The target is bacterial coenzyme PQQ synthesis protein D.

Target sequence: MPIRKQGIFVQDIGRETLLYSARERVFHVLNATAKFIWELCDGEHSIEDIEQAVRDNFSMTREYDIAGDVQRTLKFFISKGLLEN

Starting nanobody (VHH), numbered sequentially: QVQLVESGGGLVQPGRSLRLSCAASGYDIGGKYAAWYRQAPGKQRELVASIISADFTNYADSVKGRFTISRDNGKNTVYLQMNSLKPEDTAVYYCNVKGSRYWGQGTQVTVSS

In silico complex, binder last:
């Protein structure tokens, strides 16, 4: 179950969201879907839970590869060191 | 152990309002994903509204402008304010927290003349 690291701060700017890593002093820009996935990385949702929530909450134009979009987003968070192991 | 108790359903006339409550225990809902779903007879369960924060909510198109999801962290409770109710809103309403495994028993809402 994905878990956000401590010390990662969220700030909304217009329609986009910035994640700021205080330790690494970098920002990451998230679209609405990535922000939603980030907020569900709370240790209480499995990957399947996150996929279903995205499927339920976002438009039909993305339904045919929602699992792929979630996995790519989680891999991005992992690659940037944003999630606990 | 997570427990969810929905309440506030009932039989109402079209155009009236109801407020549903989902009281959680064994789980702190503060700042976390919560959602209301509904299931009408013969239909699949569908998302009605979801919330992460006061500024991060989502609504099904059929209820936008009429329903409002909210949370009271002090009472560990999620609410669904349902205004301008229509017969099409008749369903069992379920709250969901902590992914697909934690559902309440549901509360019946019936909108009928």
């Amino acid at each position: 179950m994905p878990i956000r690291k401590q010390g990662i701060f969220v700030q909304d700017i217009g329609r986009e969201t910035l994640l700021y890593s205080a330790r690494e002093r970098v920002f990451h820009v998230l679209n609405a879907t990535a922000k939603f996935i980030w907020e569900l990385c709370d240790g209480e949702h499995s990957i399947e839970d996150i996929e279903q929530a995205v499927r339920d909450n976002f438009s039909m134009t993305r339904e045919y590869d929602i699992a792929g979009d979630v996995q790519r987003t989680l891999k991005f968070f992992i690659s940037k060191g944003l999630l606990e192991n | 152990q997570v427990q969810l108790v929905e309440s506030g359903g009932g039989l109402v006339q079209p155009g009236r309002s109801l407020r549903l409550s989902c009281a959680a225990s064994g789980y702190d809902i503060g700042g976390k994903y919560a959602a209301w779903y509904r299931q009408a007879p013969g239909k699949q369960r569908e998302l009605v509204a979801s919330i992460i924060s006061a500024d991060f909510t989502n609504y099904a198109d059929s209820v936008k402008g009429r329903f409002t999801i909210s949370r009271d962290n002090g009472k560990n409770t999620v609410y669904l304010q349902m205004n301008s109710l229509k017969p099409e809103d008749t369903a069992v309403y379920y709250c969901n927290v902590k992914g697909s495994r934690y559902w309440g028993q549901g509360t019946q809402v019936t909108v009928s003349s």

All structures and effects on binding described here are computed, not measured.

## Variant 1: F56L

Phe56, in the binder's CDR2, rests against target Lys35 and Phe36. F56L is predicted to leave binding about the same, so the starting design remains the reference, the best design so far. Leucine touches target Glu39 instead, and binder Lys32 gains a salt bridge to target Glu44, possibly offsetting the lost ring contacts.

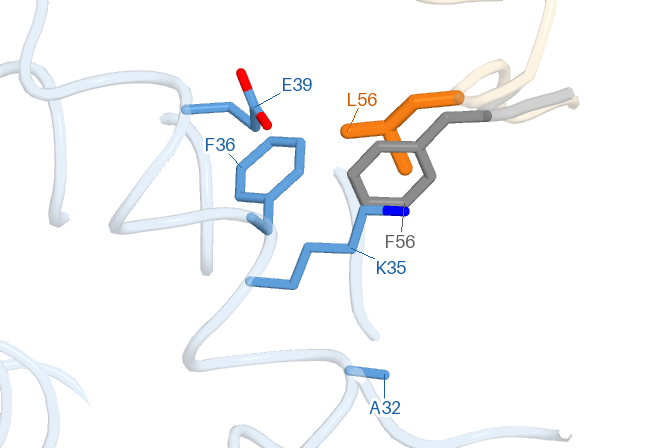
F56L beside target Ala32, Lys35, Phe36 and Glu39, with the old side chain gray, the new one orange and target residues blue. In every panel, a dashed line is a polar contact in that particular model; the text counts only contacts that most of the models share.

## Variant 2: Y33H

Y33H replaces a CDR1 tyrosine that lies against target Phe36 and Leu40 and hydrogen-bonds to Asn57. It is expected to hurt binding badly. No reliable bound arrangement emerges, perhaps because the shorter histidine cannot span both the hydrophobic patch and the asparagine.

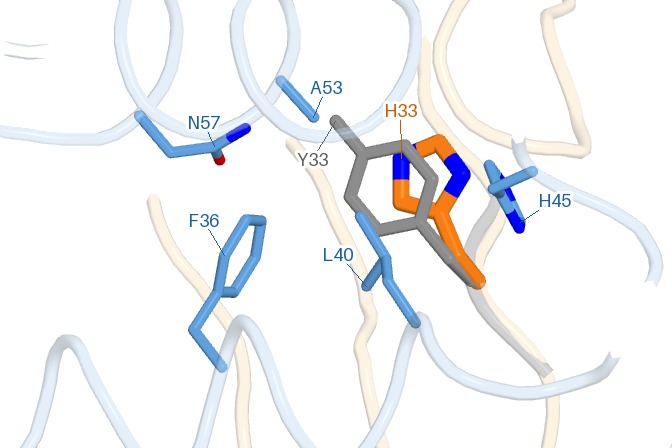
Y33H laid onto the reference pose, near target Phe36, Leu40 and Asn57.

## Variant 3: S100Y

Ser100 in CDR3 hydrogen-bonds to target Asp49 through both backbone and side chain. S100Y is predicted to improve binding and becomes the reference. Tyrosine keeps the backbone bond, lies along target Asp49, Gln52 and Ala53, and hydrogen-bonds to Asp56. This wider coverage of the helix probably outweighs the loss of binder Gly99's backbone bond to target His45 and binder Arg101's salt bridge to target Asp49.

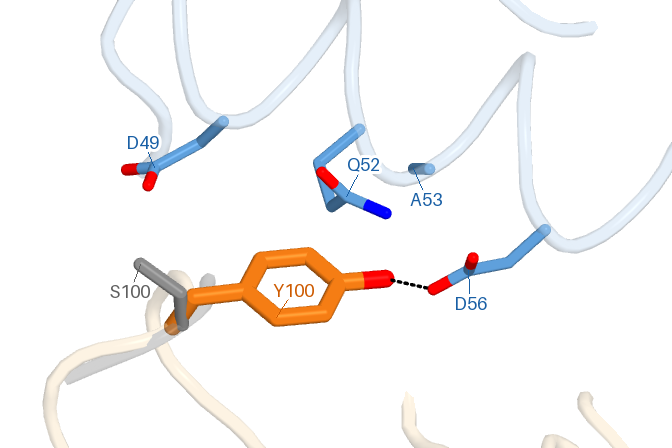
S100Y with target Asp49, Gln52, Ala53 and Asp56.

## Variant 4: K98L

K98L removes a CDR3 lysine that touches target Glu44 and forms a salt bridge with it. The substitution is predicted to impair binding and is not kept. Leucine still touches Glu44, and binder Arg101 takes up a salt bridge there, but binder Tyr100 loses its backbone bond to target Asp49. The new contacts apparently do not repay the lost ones.

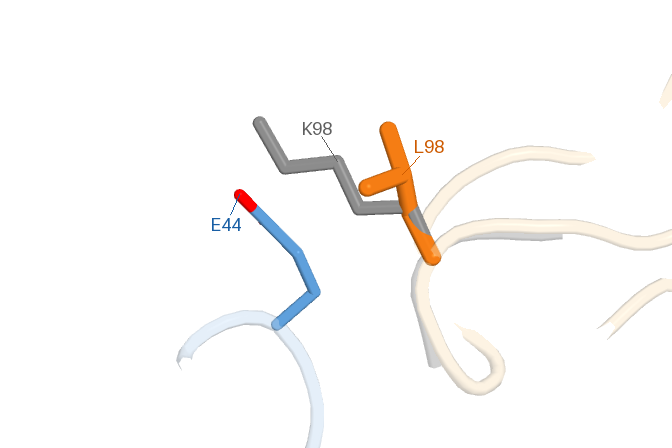
K98L next to target Glu44.

## Variant 5: Y33F

In the reference, binder Tyr33 contacts target Phe36, Leu40 and His45 and hydrogen-bonds to Asn57. Y33F, which deletes only its hydroxyl, is predicted to diminish binding sharply. The binder can no longer be placed with confidence, suggesting that the bond to Asn57 matters and a ring alone is insufficient.

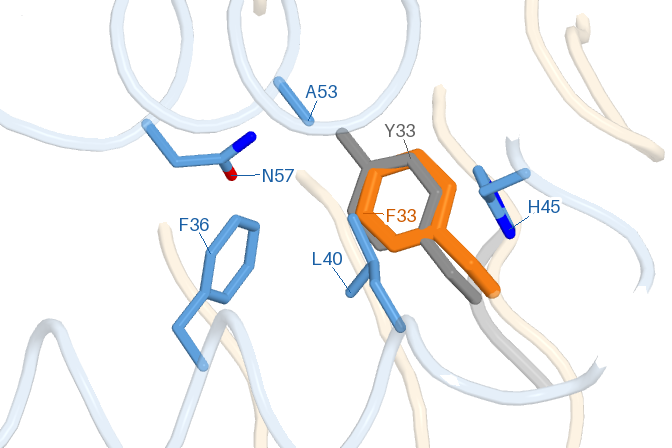
Y33F among target Phe36, Leu40, His45 and Asn57.

## Variant 6: K98L/G99V

K98L/G99V changes two CDR3 neighbors: Lys98, paired with target Glu44, and Gly99, which only grazes target Glu44, His45 and Asp49. Together they are expected to help binding, and both join S100Y in the reference.

Leu98 contacts target Glu44 and His45, while Val99 nestles against His45, Asp49 and Ala53 and makes a backbone hydrogen bond to His45. Binder Tyr27 and Arg101 also gain hydrogen bonds to target Glu44. Since K98L alone is unfavorable, the gain points to valine, which probably fills space that glycine leaves empty. Whether it needs leucine beside it is untested.

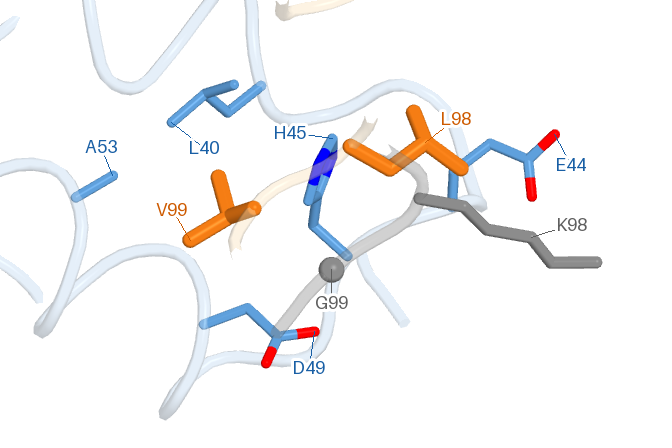
K98L/G99V with target Glu44, His45, Asp49 and Ala53.

## Variant 7: Y100E

Binder Tyr100 now rests on target Gln52 and Asp56 and hydrogen-bonds to the latter. Y100E is predicted to impair binding. Glutamate keeps the Gln52 contact but loses the hydrogen bond and brings a negative charge close to Asp56, which likely repels it.

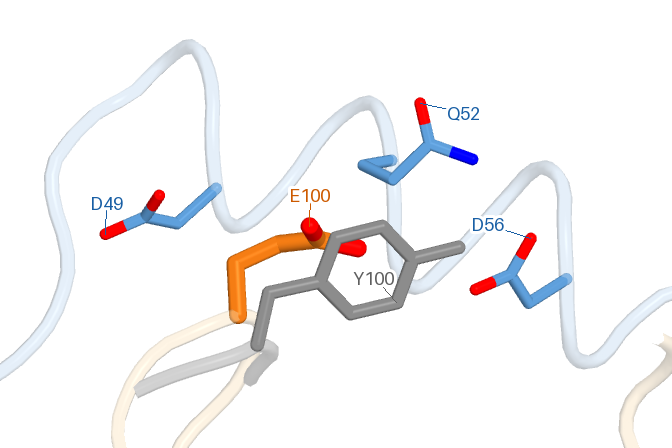
Y100E near target Asp49, Gln52 and Asp56.

## Variant 8: V99T

V99T swaps a methyl for a hydroxyl on binder Val99, which sits against target His45, Asp49 and Ala53. This is expected to hurt binding severely. Threonine touches target Asp49, Gln52 and Ala53 but loses His45, including the backbone bond. As the two side chains are similar in shape, the site seems to need a nonpolar one.

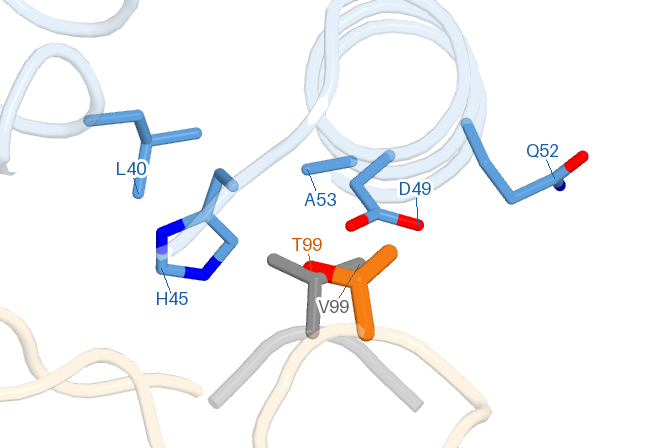
V99T with target His45, Asp49, Gln52 and Ala53.

## Variant 9: F56L/V99N

F56L/V99N alters binder Phe56, on target Lys35, Phe36 and Glu39, and binder Val99, on target His45, Asp49 and Ala53. The pair is predicted to diminish binding greatly. Leu56 retains only Glu39. Asn99 touches Ala53 and bonds to the Asp49 backbone but lets go of His45. F56L was neutral in the starting design, so the polar asparagine is the likelier cause.

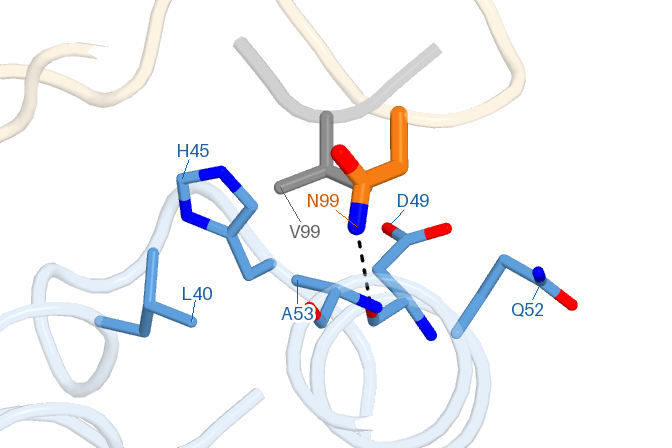
V99N, from F56L/V99N, near target His45, Asp49 and Ala53.

## Variant 10: F56W/Y100L

F56W/Y100L enlarges the CDR2 ring that meets target Lys35, Phe36 and Glu39, and replaces the CDR3 tyrosine that meets Gln52 and Asp56. The combination is predicted to impair binding strongly. Trp56 contacts target Phe36, Asn57 and Phe58, while Leu100 keeps only Gln52. Losing the bond to Asp56 plausibly contributes, but the two effects cannot be separated.

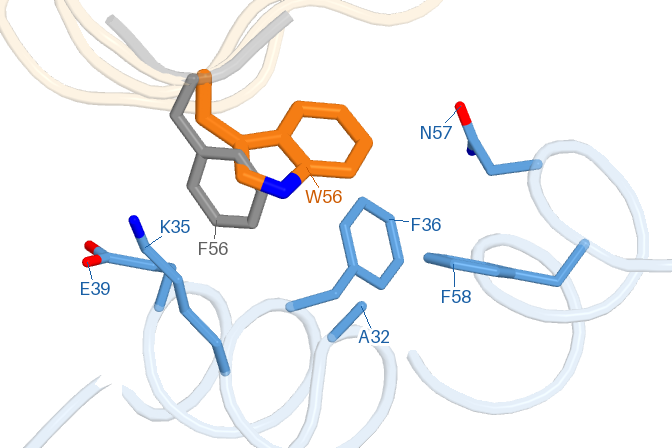
F56W, from F56W/Y100L, with target Lys35, Phe36, Glu39, Asn57 and Phe58.

## Variant 11: Y33H

Y33H returns, now alongside the remodeled CDR3, with binder Tyr33 still touching target Phe36 and Leu40 and bonding to Asn57. Again it is expected to hurt binding badly. No dependable pose results, so the CDR3 gains apparently cannot replace this tyrosine.

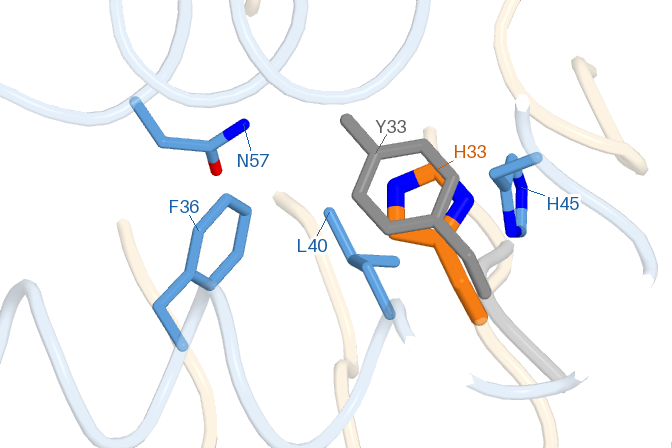
Y33H overlaid on the reference pose, beside target Phe36, Leu40, His45 and Asn57.

## Variant 12: V99H

V99H puts an imidazole where binder Val99 meets target His45, Asp49 and Ala53. It is predicted to diminish binding steeply. Histidine trades those contacts for a hydrogen bond to the backbone of target Glu44. The binder shifts, and its Tyr27 and Lys32 lose their polar links to Glu44. The ring is probably too large and polar for the site.

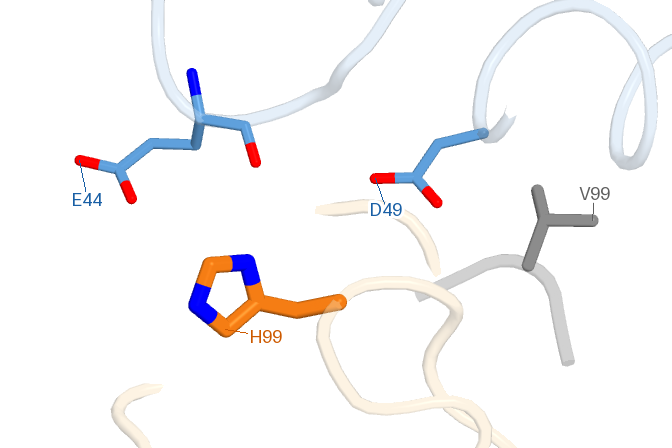
V99H near target Glu44 and Asp49, with the reference binder laid onto the new pose.

## Variant 13: S53G

Ser53 in CDR2 has no consistent contact with the target. S53G is predicted to boost binding and is carried into the reference. Glycine itself only brushes target Glu39, but binder Phe56 leaves Glu39 and gains target Ala32 and Phe58, while binder Lys32 gains a salt bridge to target Asp42. The benefit looks indirect: glycine's backbone freedom may let the loop settle more snugly.

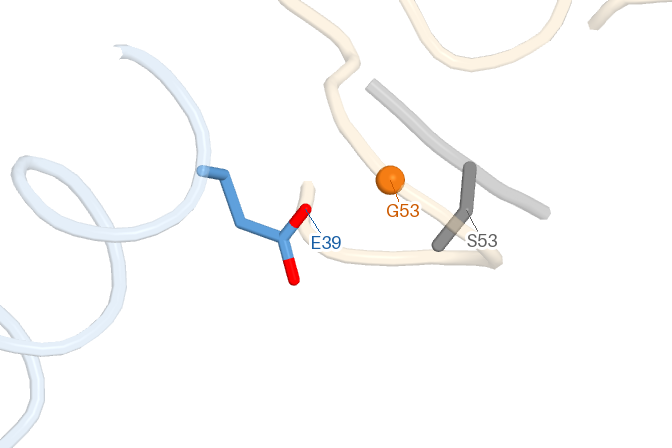
S53G beside target Glu39.

## Variant 14: L98F

Binder Leu98 lies against target Glu44 and His45. L98F is expected to hurt binding considerably. Phenylalanine touches the same residues, but the binder loses its Tyr27 hydrogen bond to target Glu44, its Lys32 bridge to Asp42 and its Val99 contact with Asp49. The bulkier ring may displace its neighbors.

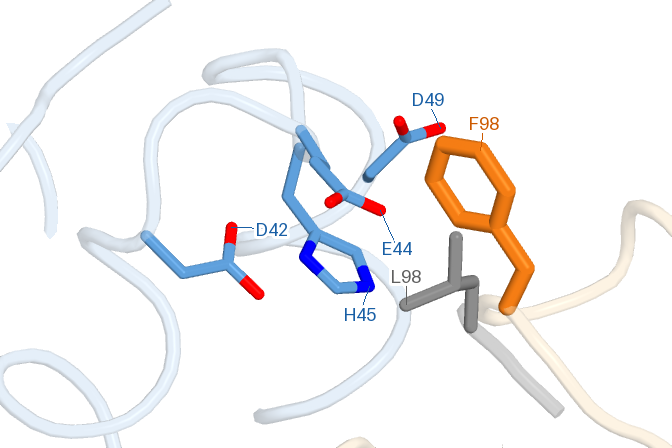
L98F with target Asp42, Glu44, His45 and Asp49.

## Variant 15: Y100I

Y100I replaces the binder tyrosine that rests on target Gln52 and bonds to Asp56. The change is predicted to impair binding severely. Isoleucine hardly reaches Gln52 and misses Asp56, suggesting that this position needs tyrosine's length and hydroxyl more than hydrophobicity alone.

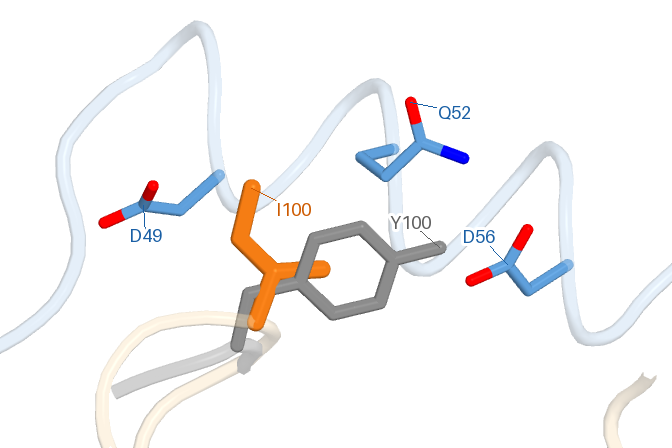
Y100I near target Asp49, Gln52 and Asp56.

## Variant 16: S50Q

Ser50 in CDR2 hydrogen-bonds to target Asn57. S50Q is predicted to diminish binding greatly. No trustworthy complex emerges, so there are no contacts to explain the result. Glutamine can form hydrogen bonds too, but may be too long for this spot.

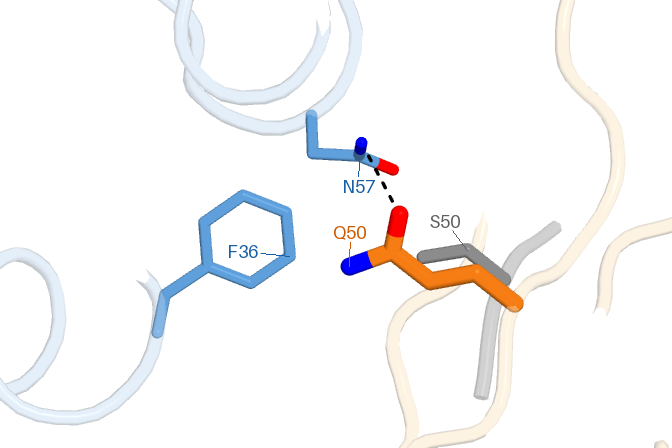
S50Q with target Phe36 and Asn57.

## Variant 17: V99N

V99N, this time alone, replaces the binder valine seated on target His45, Asp49 and Ala53. It is expected to hurt binding heavily. Asparagine keeps only Asp49, and the backbone bond to His45 disappears. As with threonine and histidine, a polar side chain seems unable to hold valine's place.

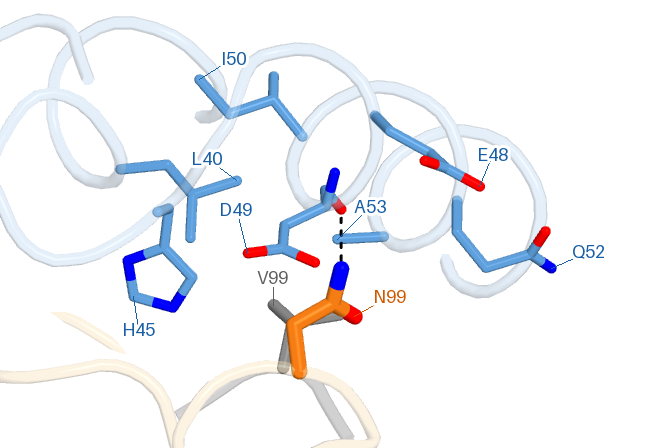
V99N among target Leu40, His45, Asp49 and Ala53.

## Variant 18: L98G/Y100K

L98G/Y100K changes binder Leu98, on target Glu44 and His45, and binder Tyr100, on target Gln52 and Asp56. Together the substitutions are predicted to impair binding sharply. Lys100 keeps Gln52 and forms a salt bridge with Asp56, while Gly98 makes only faint contact with His45. The charge pair apparently cannot make up for lost packing, though neither substitution can be blamed alone.

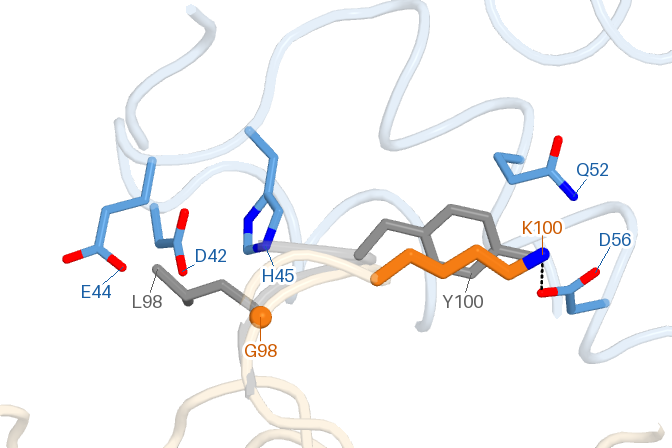
L98G/Y100K with target Glu44, His45, Gln52 and Asp56.

## Variant 19: S50A/L98F

S50A/L98F removes the binder hydroxyl that bonds to target Asn57 and enlarges the leucine resting on target Glu44 and His45. The pair is predicted to diminish binding markedly. Ala50 scarcely meets Asn57, although binder Asn58 gains hydrogen bonds there, and Phe98 keeps only Glu44. L98F is already very unfavorable alone, so the effect of S50A is unclear.

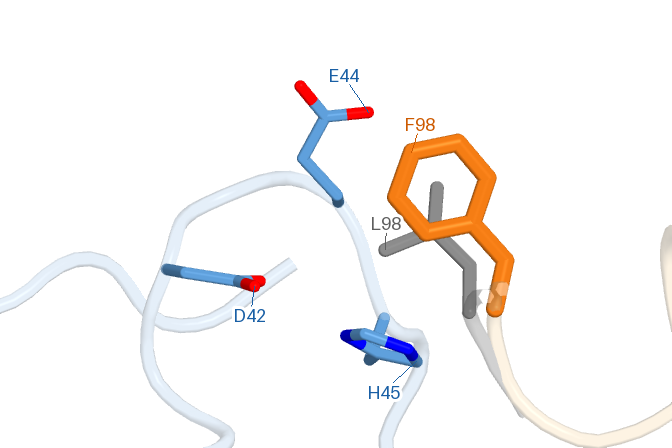
L98F, from S50A/L98F, near target Asp42, Glu44 and His45.

## The best design

The best design is variant 13, which carries S53G/K98L/G99V/S100Y. These substitutions are predicted to improve binding greatly over the start, and the interface is modeled with confidence.

Final sequence: QVQLVESGGGLVQPGRSLRLSCAASGYDIGGKYAAWYRQAPGKQRELVASIIGADFTNYADSVKGRFTISRDNGKNTVYLQMNSLKPEDTAVYYCNVLVYRYWGQGTQVTVSS

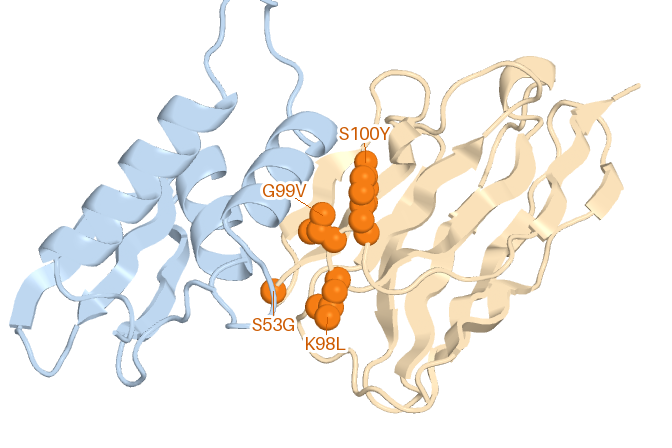
The final complex, with the target pale blue, the binder pale orange and the side chains changed from the start as orange spheres.

## What the target wants

Around target Phe36, Leu40 and Asn57, the predictions favor tyrosine at binder position 33, with both ring and hydroxyl, and a small residue at 50, where serine supplies a hydrogen bond. Binder Ile52 and Phe56 cover the adjoining surface, apparently aided by glycine at 53. Framework Tyr37 and Leu47 meet target Asp56 but, like Ile52, are never varied.

In CDR3, the predictions favor a compact, nonpolar valine at 99 against target His45, Asp49 and Ala53, and a tyrosine at 100 that reaches target Asp56. Beside that valine, leucine suits position 98 better than phenylalanine. Binder Tyr27, Lys32 and Arg101 add polar contacts to the acidic loop holding target Asp42 and Glu44.

The predictions disfavor histidine or phenylalanine at 33, glutamine at 50, extra bulk at 98, polar residues at 99, and acidic or branched aliphatic residues at 100.